The surface this binder covers on its target, a TIGR02453 family protein, is a stretch of strands bordered by loops, with a mix of aromatic, glycine and charged residues. The binder is a 65-residue minibinder with three helices.

Target sequence: MLTNSTFEYLDLLKKNNNRDWFTDNKKRFEVENKNAKNFFTEVLADLEKIDSIERMQVFRIYRDVRFSKDKTPYKTHFSVGFTRTKPLLRGGMYLHIEDGGSFVGGGFWEPNNEDLYRIRKELELDASDLKELLNDEKFKFYFKNGLEGEELKTAPKNFDKNHPDIHLIRKKQFLLTRQFSNKEVLAPQFKEEVIATFAAMRPFFDYMSDVLTTDLNGESLY

Starting binder sequence: RRSFKDVDSLDALDDVLESLIKSSGSSSISDISFSSVVSAFRREYKDFDSGLFLFLYFEYRELVQ

The predicted pose of the binder on its target:
Amino acid sequence: MLTNSTFEYLDLLKKNNNRDWFTDNKKRFEVENKNAKNFFTEVLADLEKIDSIERMQVFRIYRDVRFSKDKTPYKTHFSVGFTRTKPLLRGGMYLHIEDGGSFVGGGFWEPNNEDLYRIRKELELDASDLKELLNDEKFKFYFKNGLEGEELKTAPKNFDKNHPDIHLIRKKQFLLTRQFSNKEVLAPQFKEEVIATFAAMRPFFDYMSDVLTTDLNGESLY
Amino acid sequence: RRSFKDVDSLDALDDVLESLIKSSGSSSISDISFSSVVSAFRREYKDFDSGLFLFLYFEYRELVQ
Repeated sequence: MLTNSTFEYLDLLKKNNNRDWFTDNKKRFEVENKNAKNFFTEVLADLEKIDSIERMQVFRIYRDVRFSKDKTPYKTHFSVGFTRTKPLLRGGMYLHIEDGGSFVGGGFWEPNNEDLYRIRKELELDASDLKELLNDEKFKFYFKNGLEGEELKTAPKNFDKNHPDIHLIRKKQFLLTRQFSNKEVLAPQFKEEVIATFAAMRPFFDYMSDVLTTDLNGESLY
Repeated sequence: RRSFKDVDSLDALDDVLESLIKSSGSSSISDISFSSVVSAFRREYKDFDSGLFLFLYFEYRELVQ
């Protein structure tokens, strides 16, 4: 389970983010990293009871600084991604453990042009199913910010700027997040809350999976 | 083009980012835009989907800002 020592280590790493300190404290990293991996494996086991997962990816502590003005060599979090079993199930899930910044995320970030076109055509024809699931009280309880992600500033090519659901049609990113305090992460029910949050994403994942695996007549592409 | 299923996603990300740096002629990544990263991934991997992009957003946020 995640403990206060997890956050103590991540705080120390943040304050001493350099290669010499990391090397001198490598055994602490190995303990905390293994503990995080064990916890993420427990999350996977519970998640697999309610979904079909093809891949779990625990992300490394080393930053790729080639593309950042911030040259600190280490991430200050532990994290994991889960990918639903393709081709019929779509969507990814993400868990992030950071001192004062832990969260669960999921959804569809920057679908390719073919997928985005299919989504936009579905919404042009009838956005009511998506609007209904986004307005569900359980959904709103788990995702206080609703459906997140950026949208185009203007209507996409060949879509009517005056369409009543144009703001949904303009979306480029379809994201869900839920924040957790350190206290919530350390609570005995944390794993169950993570699983409940991923389960609360299921109406959205299933909607998008159906859209992305069917043509506009509703016939399977697979 | 490679199939996404044939390549570890983290190794594929490193390969695409290295290729972007070489093709841009830049020694600095401050000139590499989000659209360039996405376009390079789409060019390299024919089966690429939004799953890897989700992790780019959450885990590699500094690369896509």

Nothing here is measured in a lab: every structure and every effect is a computed prediction. Each design makes one replacement in the parent, the best binder so far.

What does I32F do to predicted binding?

Result: Nothing. The binder's loop residue Ile32 rests against target Phe67, whereas phenylalanine only grazes it. Binder Ile21 also leaves Phe67 while Val38 gains contact with target Trp109, so losses and gains may cancel. The parent stays.

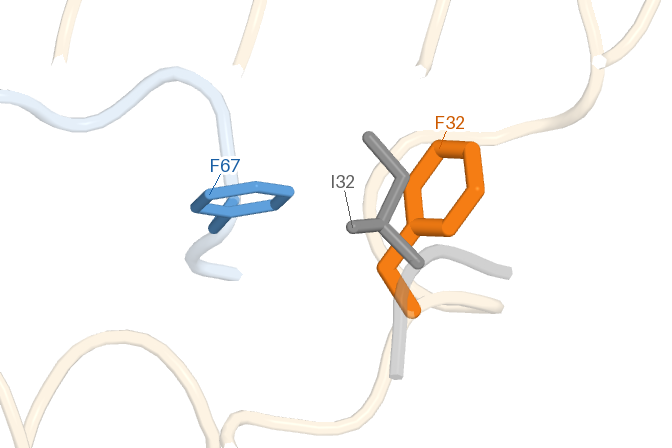
I32F beside target Phe67, with the old side chain gray, the new one orange and the target blue. Each close-up shows one of several predicted models, with close polar atoms joined by dashes; only those that persist from model to model count as bonds in the text.

If L54R is adopted, is it worth keeping?

Result: No, predicted binding declines. In the binder's third helix, Leu54 lies against target Gly92, Met93, Gly106 and Gly107. Arginine cannot be placed reliably, but this glycine-rich floor probably suits a compact nonpolar side chain better than a long charged one.

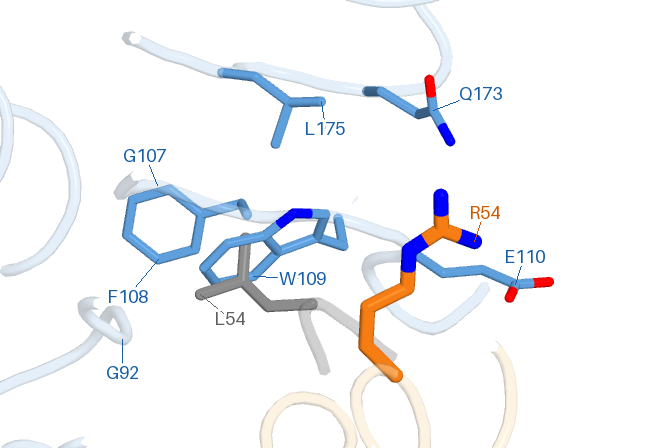
L54R with target Gly92, Gly107, Trp109 and nearby residues.

Claim: I29V makes a better binder than the parent. Agree or disagree?

Result: Disagree; the two are predicted to be about equal. The binder's loop residue Ile29 contacts target Arg66, Phe67 and Ser68. Valine's placement is uncertain, though its similar branched, nonpolar shape may serve as well. Isoleucine stays.

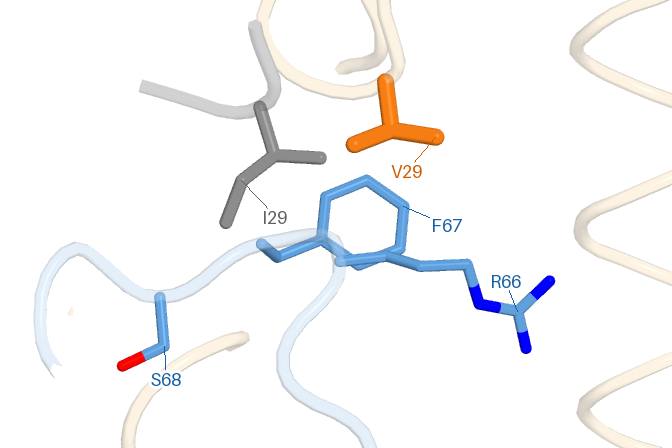
I29V with target Arg66, Phe67 and Ser68.

Does L17R undermine what the parent already does well?

Result: No, it keeps pace in the prediction. Leu17, in the binder's first helix, touches target Phe67. Arginine keeps that contact, plausibly through its hydrocarbon stem, and also reaches target Arg66, where repulsion between like charges may offset the added packing. The parent is unchanged.

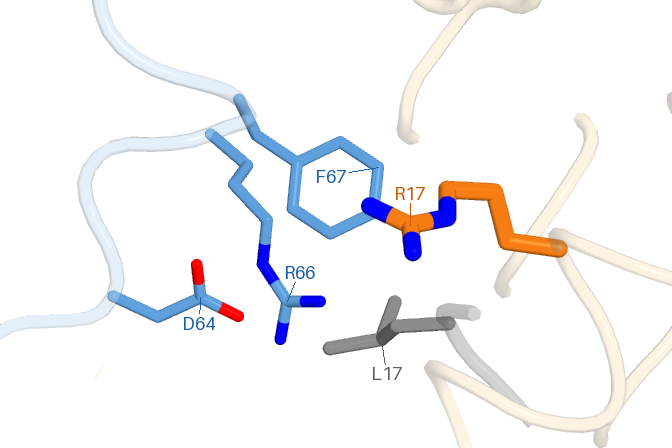
L17R with target Asp64, Arg66 and Phe67.

After D49H, does binding to the target go down?

Result: Yes, predicted binding goes down. Asp49, in the loop before the binder's third helix, only brushes target Lys86, and histidine has no dependable modelled position. Losing a negative charge near lysine may matter, but so faint a contact explains little.

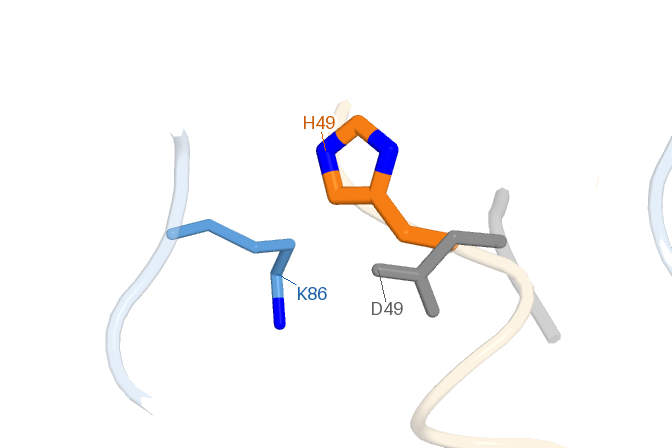
D49H with target Lys86.

True or false: relative to the parent, I32V favors binding?

Result: False; predicted binding is essentially unaffected. Valine meets target Phe67 just as the binder's Ile32 does. With phenylalanine also level, this loop position seems tolerant of nonpolar side chains of different sizes. Ile32 remains.

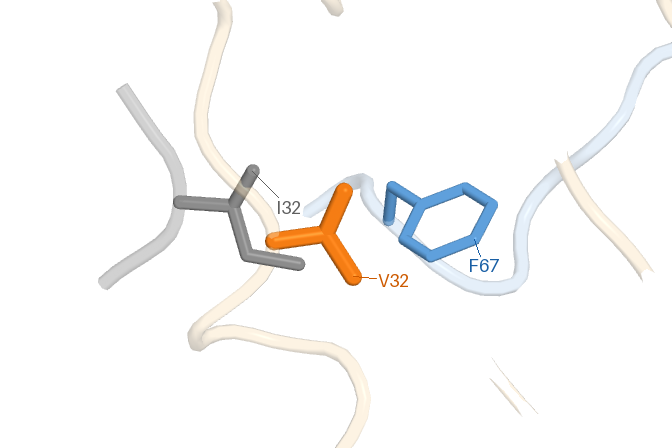
I32V with target Phe67.

What verdict describes the predicted binding consequence of F55R?

Result: Decline. Phe55, in the binder's third helix, sits against target Phe59 and Gly81. A flat ring can both meet another aromatic and cover the space over a glycine. Arginine's position is unclear, but it likely trades that fit for a charge that is costly to bury.

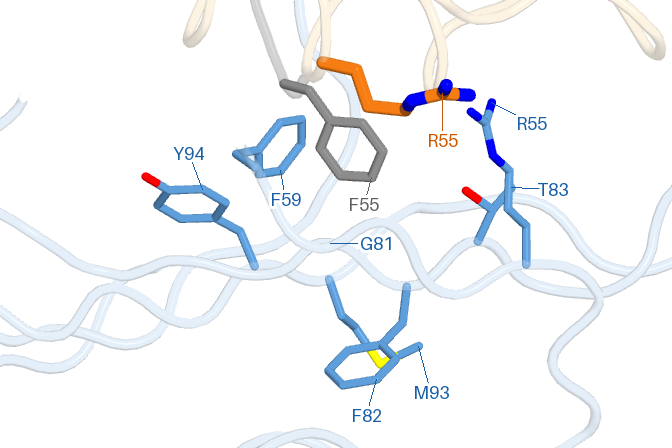
F55R laid onto the parent's pose, with target Phe59, Gly81, Tyr94 and nearby residues.

Would Y57S be worth keeping for the sake of binding?

Result: No, binding is expected to weaken. Tyr57, also in the binder's third helix, leans on target Trp109 and Leu175. The prediction leaves serine's placement open, but it is presumably too short to reach these hydrophobic partners.

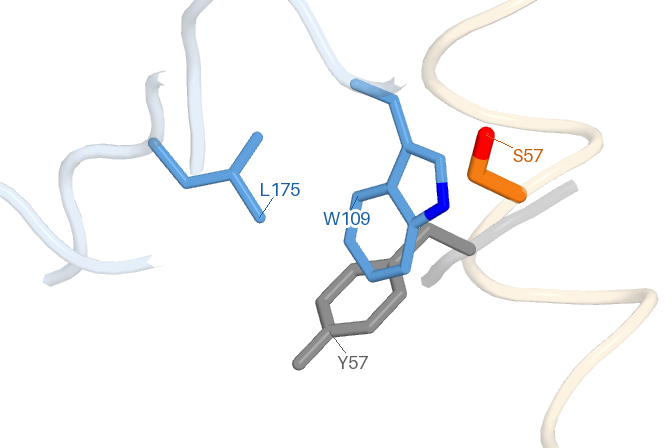
Y57S with target Trp109 and Leu175.

Suppose someone claims that the E59Y design binds better than the parent. Do you agree?

Result: Disagree; it is predicted to bind worse. From the third helix, binder Glu59 forms a salt bridge with target Lys75, hydrogen bonds to His77, Ser79 and Tyr94, and touches target Phe59. Tyrosine is not placed with confidence, but a bulky neutral ring is unlikely to reproduce the carboxylate's network.

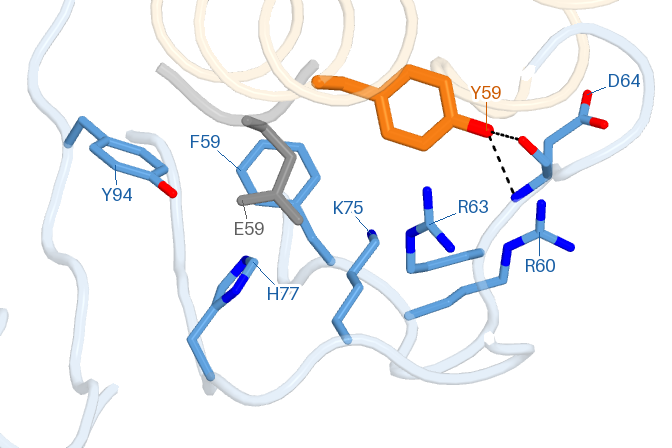
E59Y with target Phe59, Lys75, His77, Tyr94 and nearby residues.

Does R42P undercut the parent's hold on the target?

Result: Yes, the modelled hold weakens. Arg42, in the binder's second helix, hydrogen bonds to the backbone of target Glu110 and Pro111 and contacts Asn112. The new geometry is uncertain, but proline cannot donate those bonds and may also distort the helix.

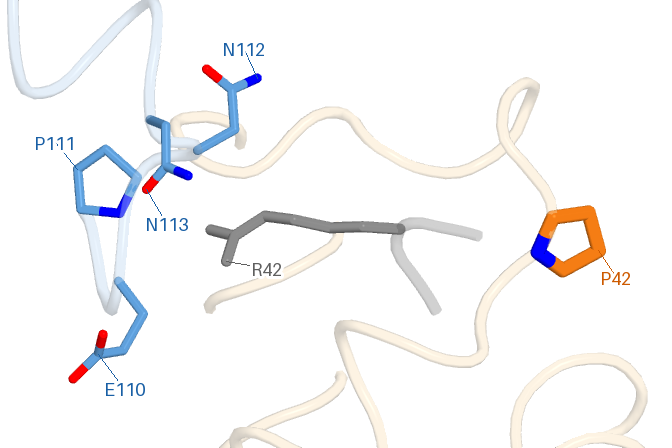
R42P laid onto the parent's pose, with target Glu110, Pro111, Asn112 and Asn113.

And after L10D, is binding going down?

Result: No, predicted binding rises by a large margin. Leu10, in the binder's first helix, offers only packing against target Phe59. Aspartate retains that contact, touches target Arg60, hydrogen bonds to its backbone and forms a salt bridge with Lys75. Elsewhere, binder Ser9 and Ile29 gain backbone hydrogen bonds to target Gln57 and Phe67 respectively, although binder Ile29 leaves Arg66 and Leu63 leaves Phe67. The likely lesson is that this spot has polar partners that leucine cannot satisfy. This design becomes the parent.

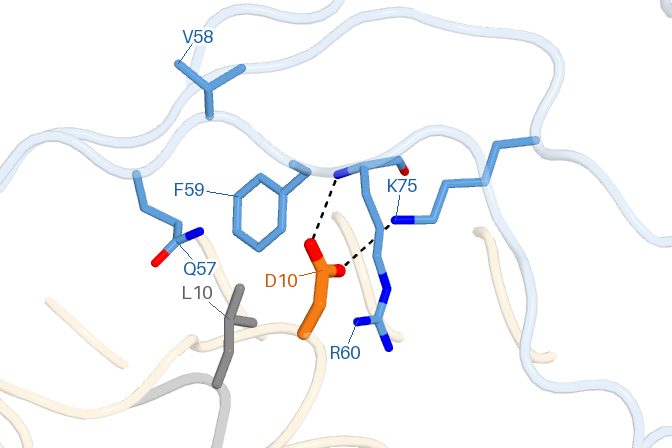
L10D with target Gln57, Val58, Phe59, Arg60 and Lys75.

True or false: S28D favors binding relative to this parent?

Result: True, according to the prediction. The binder's loop residue Ser28 hydrogen bonds to the backbone of target Phe67 and touches Lys69. Aspartate bonds to the Lys69 backbone instead and lies against both Ser68 and Lys69, while the backbone of binder Asp10 gains a bond to target Arg60. A negative charge may suit the lysine's surroundings, though no salt bridge appears. S28D is carried forward.

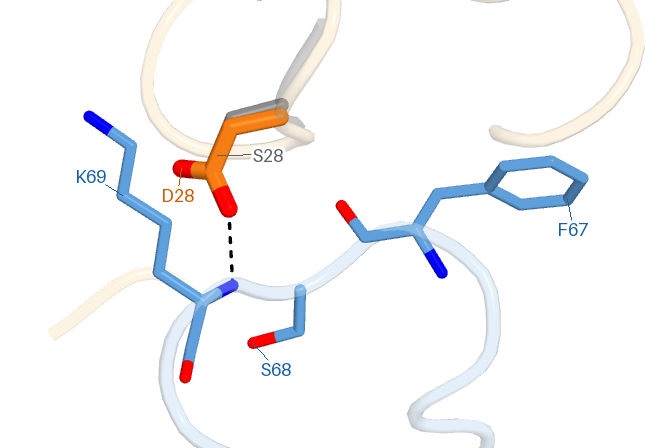
S28D with target Phe67, Ser68 and Lys69.

What is the predicted effect of F53A on binding?

Result: Improvement. In this parent, Phe53 of the binder's third helix hardly reaches target Trp109, and the same is true of alanine. A salt bridge between binder Asp49 and target Lys86 is lost, so the contacts do not explain the gain. The ring may simply be unneeded bulk. F53A joins the parent.

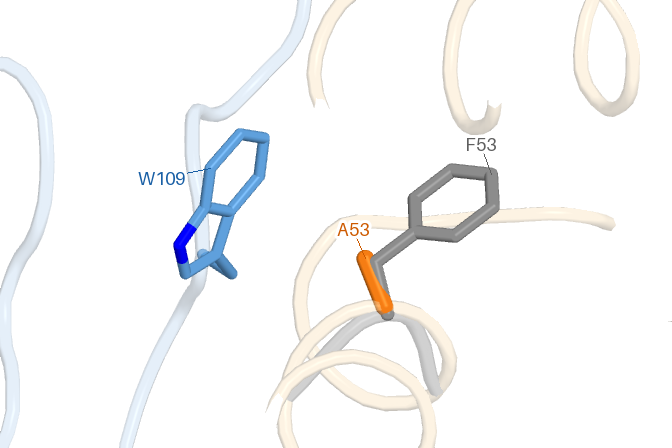
F53A with target Trp109.

If we adopt D11E, does it earn its place?

Result: Not especially; predicted binding barely changes. Asp11, in the binder's first helix, forms a salt bridge with target Arg60, which the longer glutamate only skims. Binder Asp10 loses its backbone's bond to Arg60, but the return of the bridge from binder Asp49 to target Lys86 may compensate. Asp11 stays.

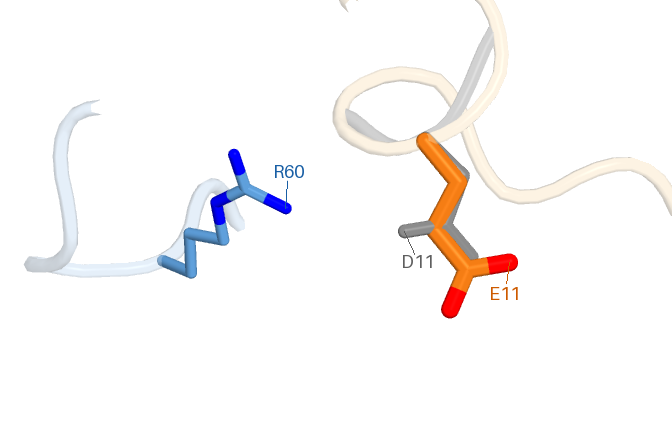
D11E with target Arg60.

Claim: the G51K design outdoes the parent. Agree or disagree?

Result: Disagree; its computed binding is worse. Gly51, in the binder's third helix, lies just within reach of target Thr83, Gly91, Gly92 and Gly107. Lysine presses on Thr83 and Gly91 and forms a salt bridge with target Glu54. However, binder Ser9 and Val38 lose contact with target Phe59 and Trp109 respectively, suggesting that the added bulk shifts the binder. Glycine stays.

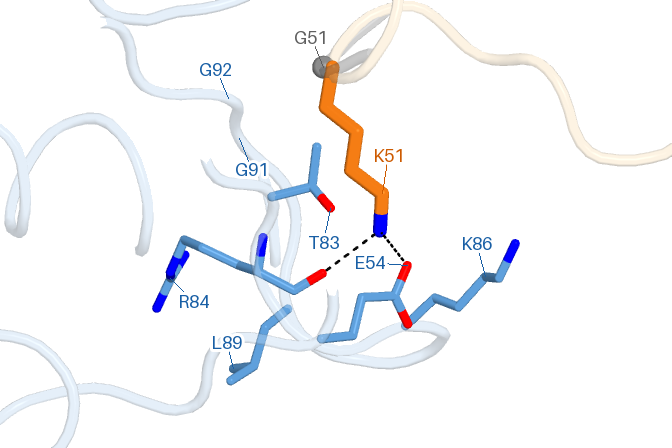
G51K with target Glu54, Thr83, Gly91, Gly92 and nearby residues.

Does S9A undermine what the parent has going for it?

Result: No, predicted binding holds level. Ser9, in the binder's first helix, hydrogen bonds through its side chain to target Arg55 and Gln57 and touches Phe59. Alanine gives those up but keeps the backbone bond and packing with Gln57, and binder Asp49 regains its bridge to target Lys86. The hydroxyl appears dispensable, but the parent stands.

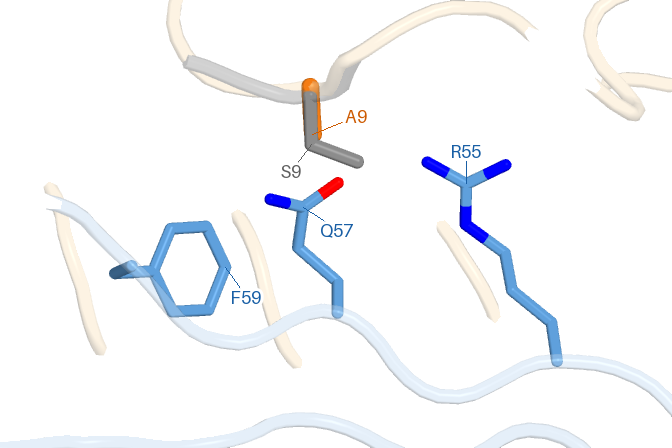
S9A with target Arg55, Gln57 and Phe59.

Does binding fall after D10V?

Result: Yes, it is predicted to fall. Valine still touches target Phe59 and Arg60, but binder Asp10's hydrogen bonds with Arg60 and salt bridge with Lys75 are gone. Both valine and leucine trail aspartate here, which points to the polar interactions as its advantage. Asp10 is retained.

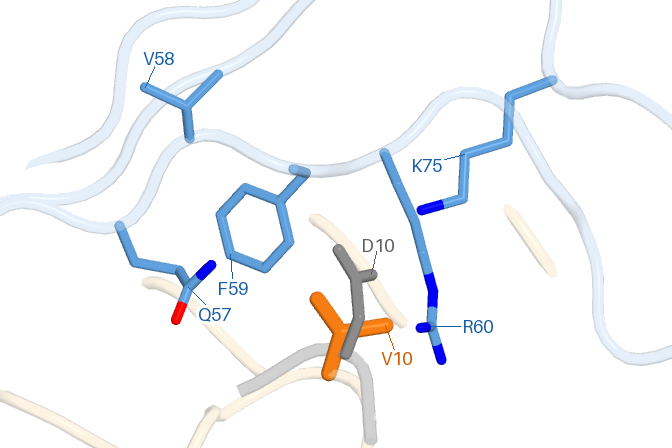
D10V with target Gln57, Val58, Phe59, Arg60 and Lys75.

The best design overall carries L10D, S28D and F53A, and is predicted to bind far better than the start, with a confidently modelled interface.

Final binder sequence: RRSFKDVDSDDALDDVLESLIKSSGSSDISDISFSSVVSAFRREYKDFDSGLALFLYFEYRELVQ

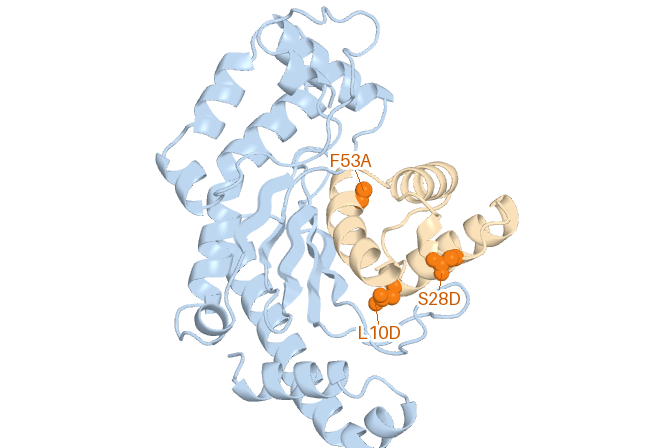
The final complex, with the target pale blue, the binder pale orange and the side chains changed by L10D, S28D and F53A as orange spheres.

So what does this target want from a binder? The predictions favor a third helix that lays nonpolar and aromatic side chains across the strands and neighboring loops: Leu54 on the glycine-rich floor, Phe55 by target Phe59 and Gly81, and Tyr57 against target Trp109. Binder Phe58 also sits on the strands, though it goes untested. Small residues are favored nearby, with glycine preferred to lysine at binder position 51 and alanine to phenylalanine at 53.

Around that core, the predictions favor well-placed polar groups: binder Asp10 and Glu59 paired with target Lys75, Asp28 at the backbone of target Lys69, Arg42 at the backbone of target Glu110, and, less clearly explained, Asp49 near target Lys86. Binder positions 9, 11, 17, 29 and 32 tolerate the replacements tried without benefiting. The predictions argue against putting arginine in the nonpolar core, shrinking Tyr57 to serine, placing proline at position 42, or giving up the carboxylates at binder positions 10, 49 and 59.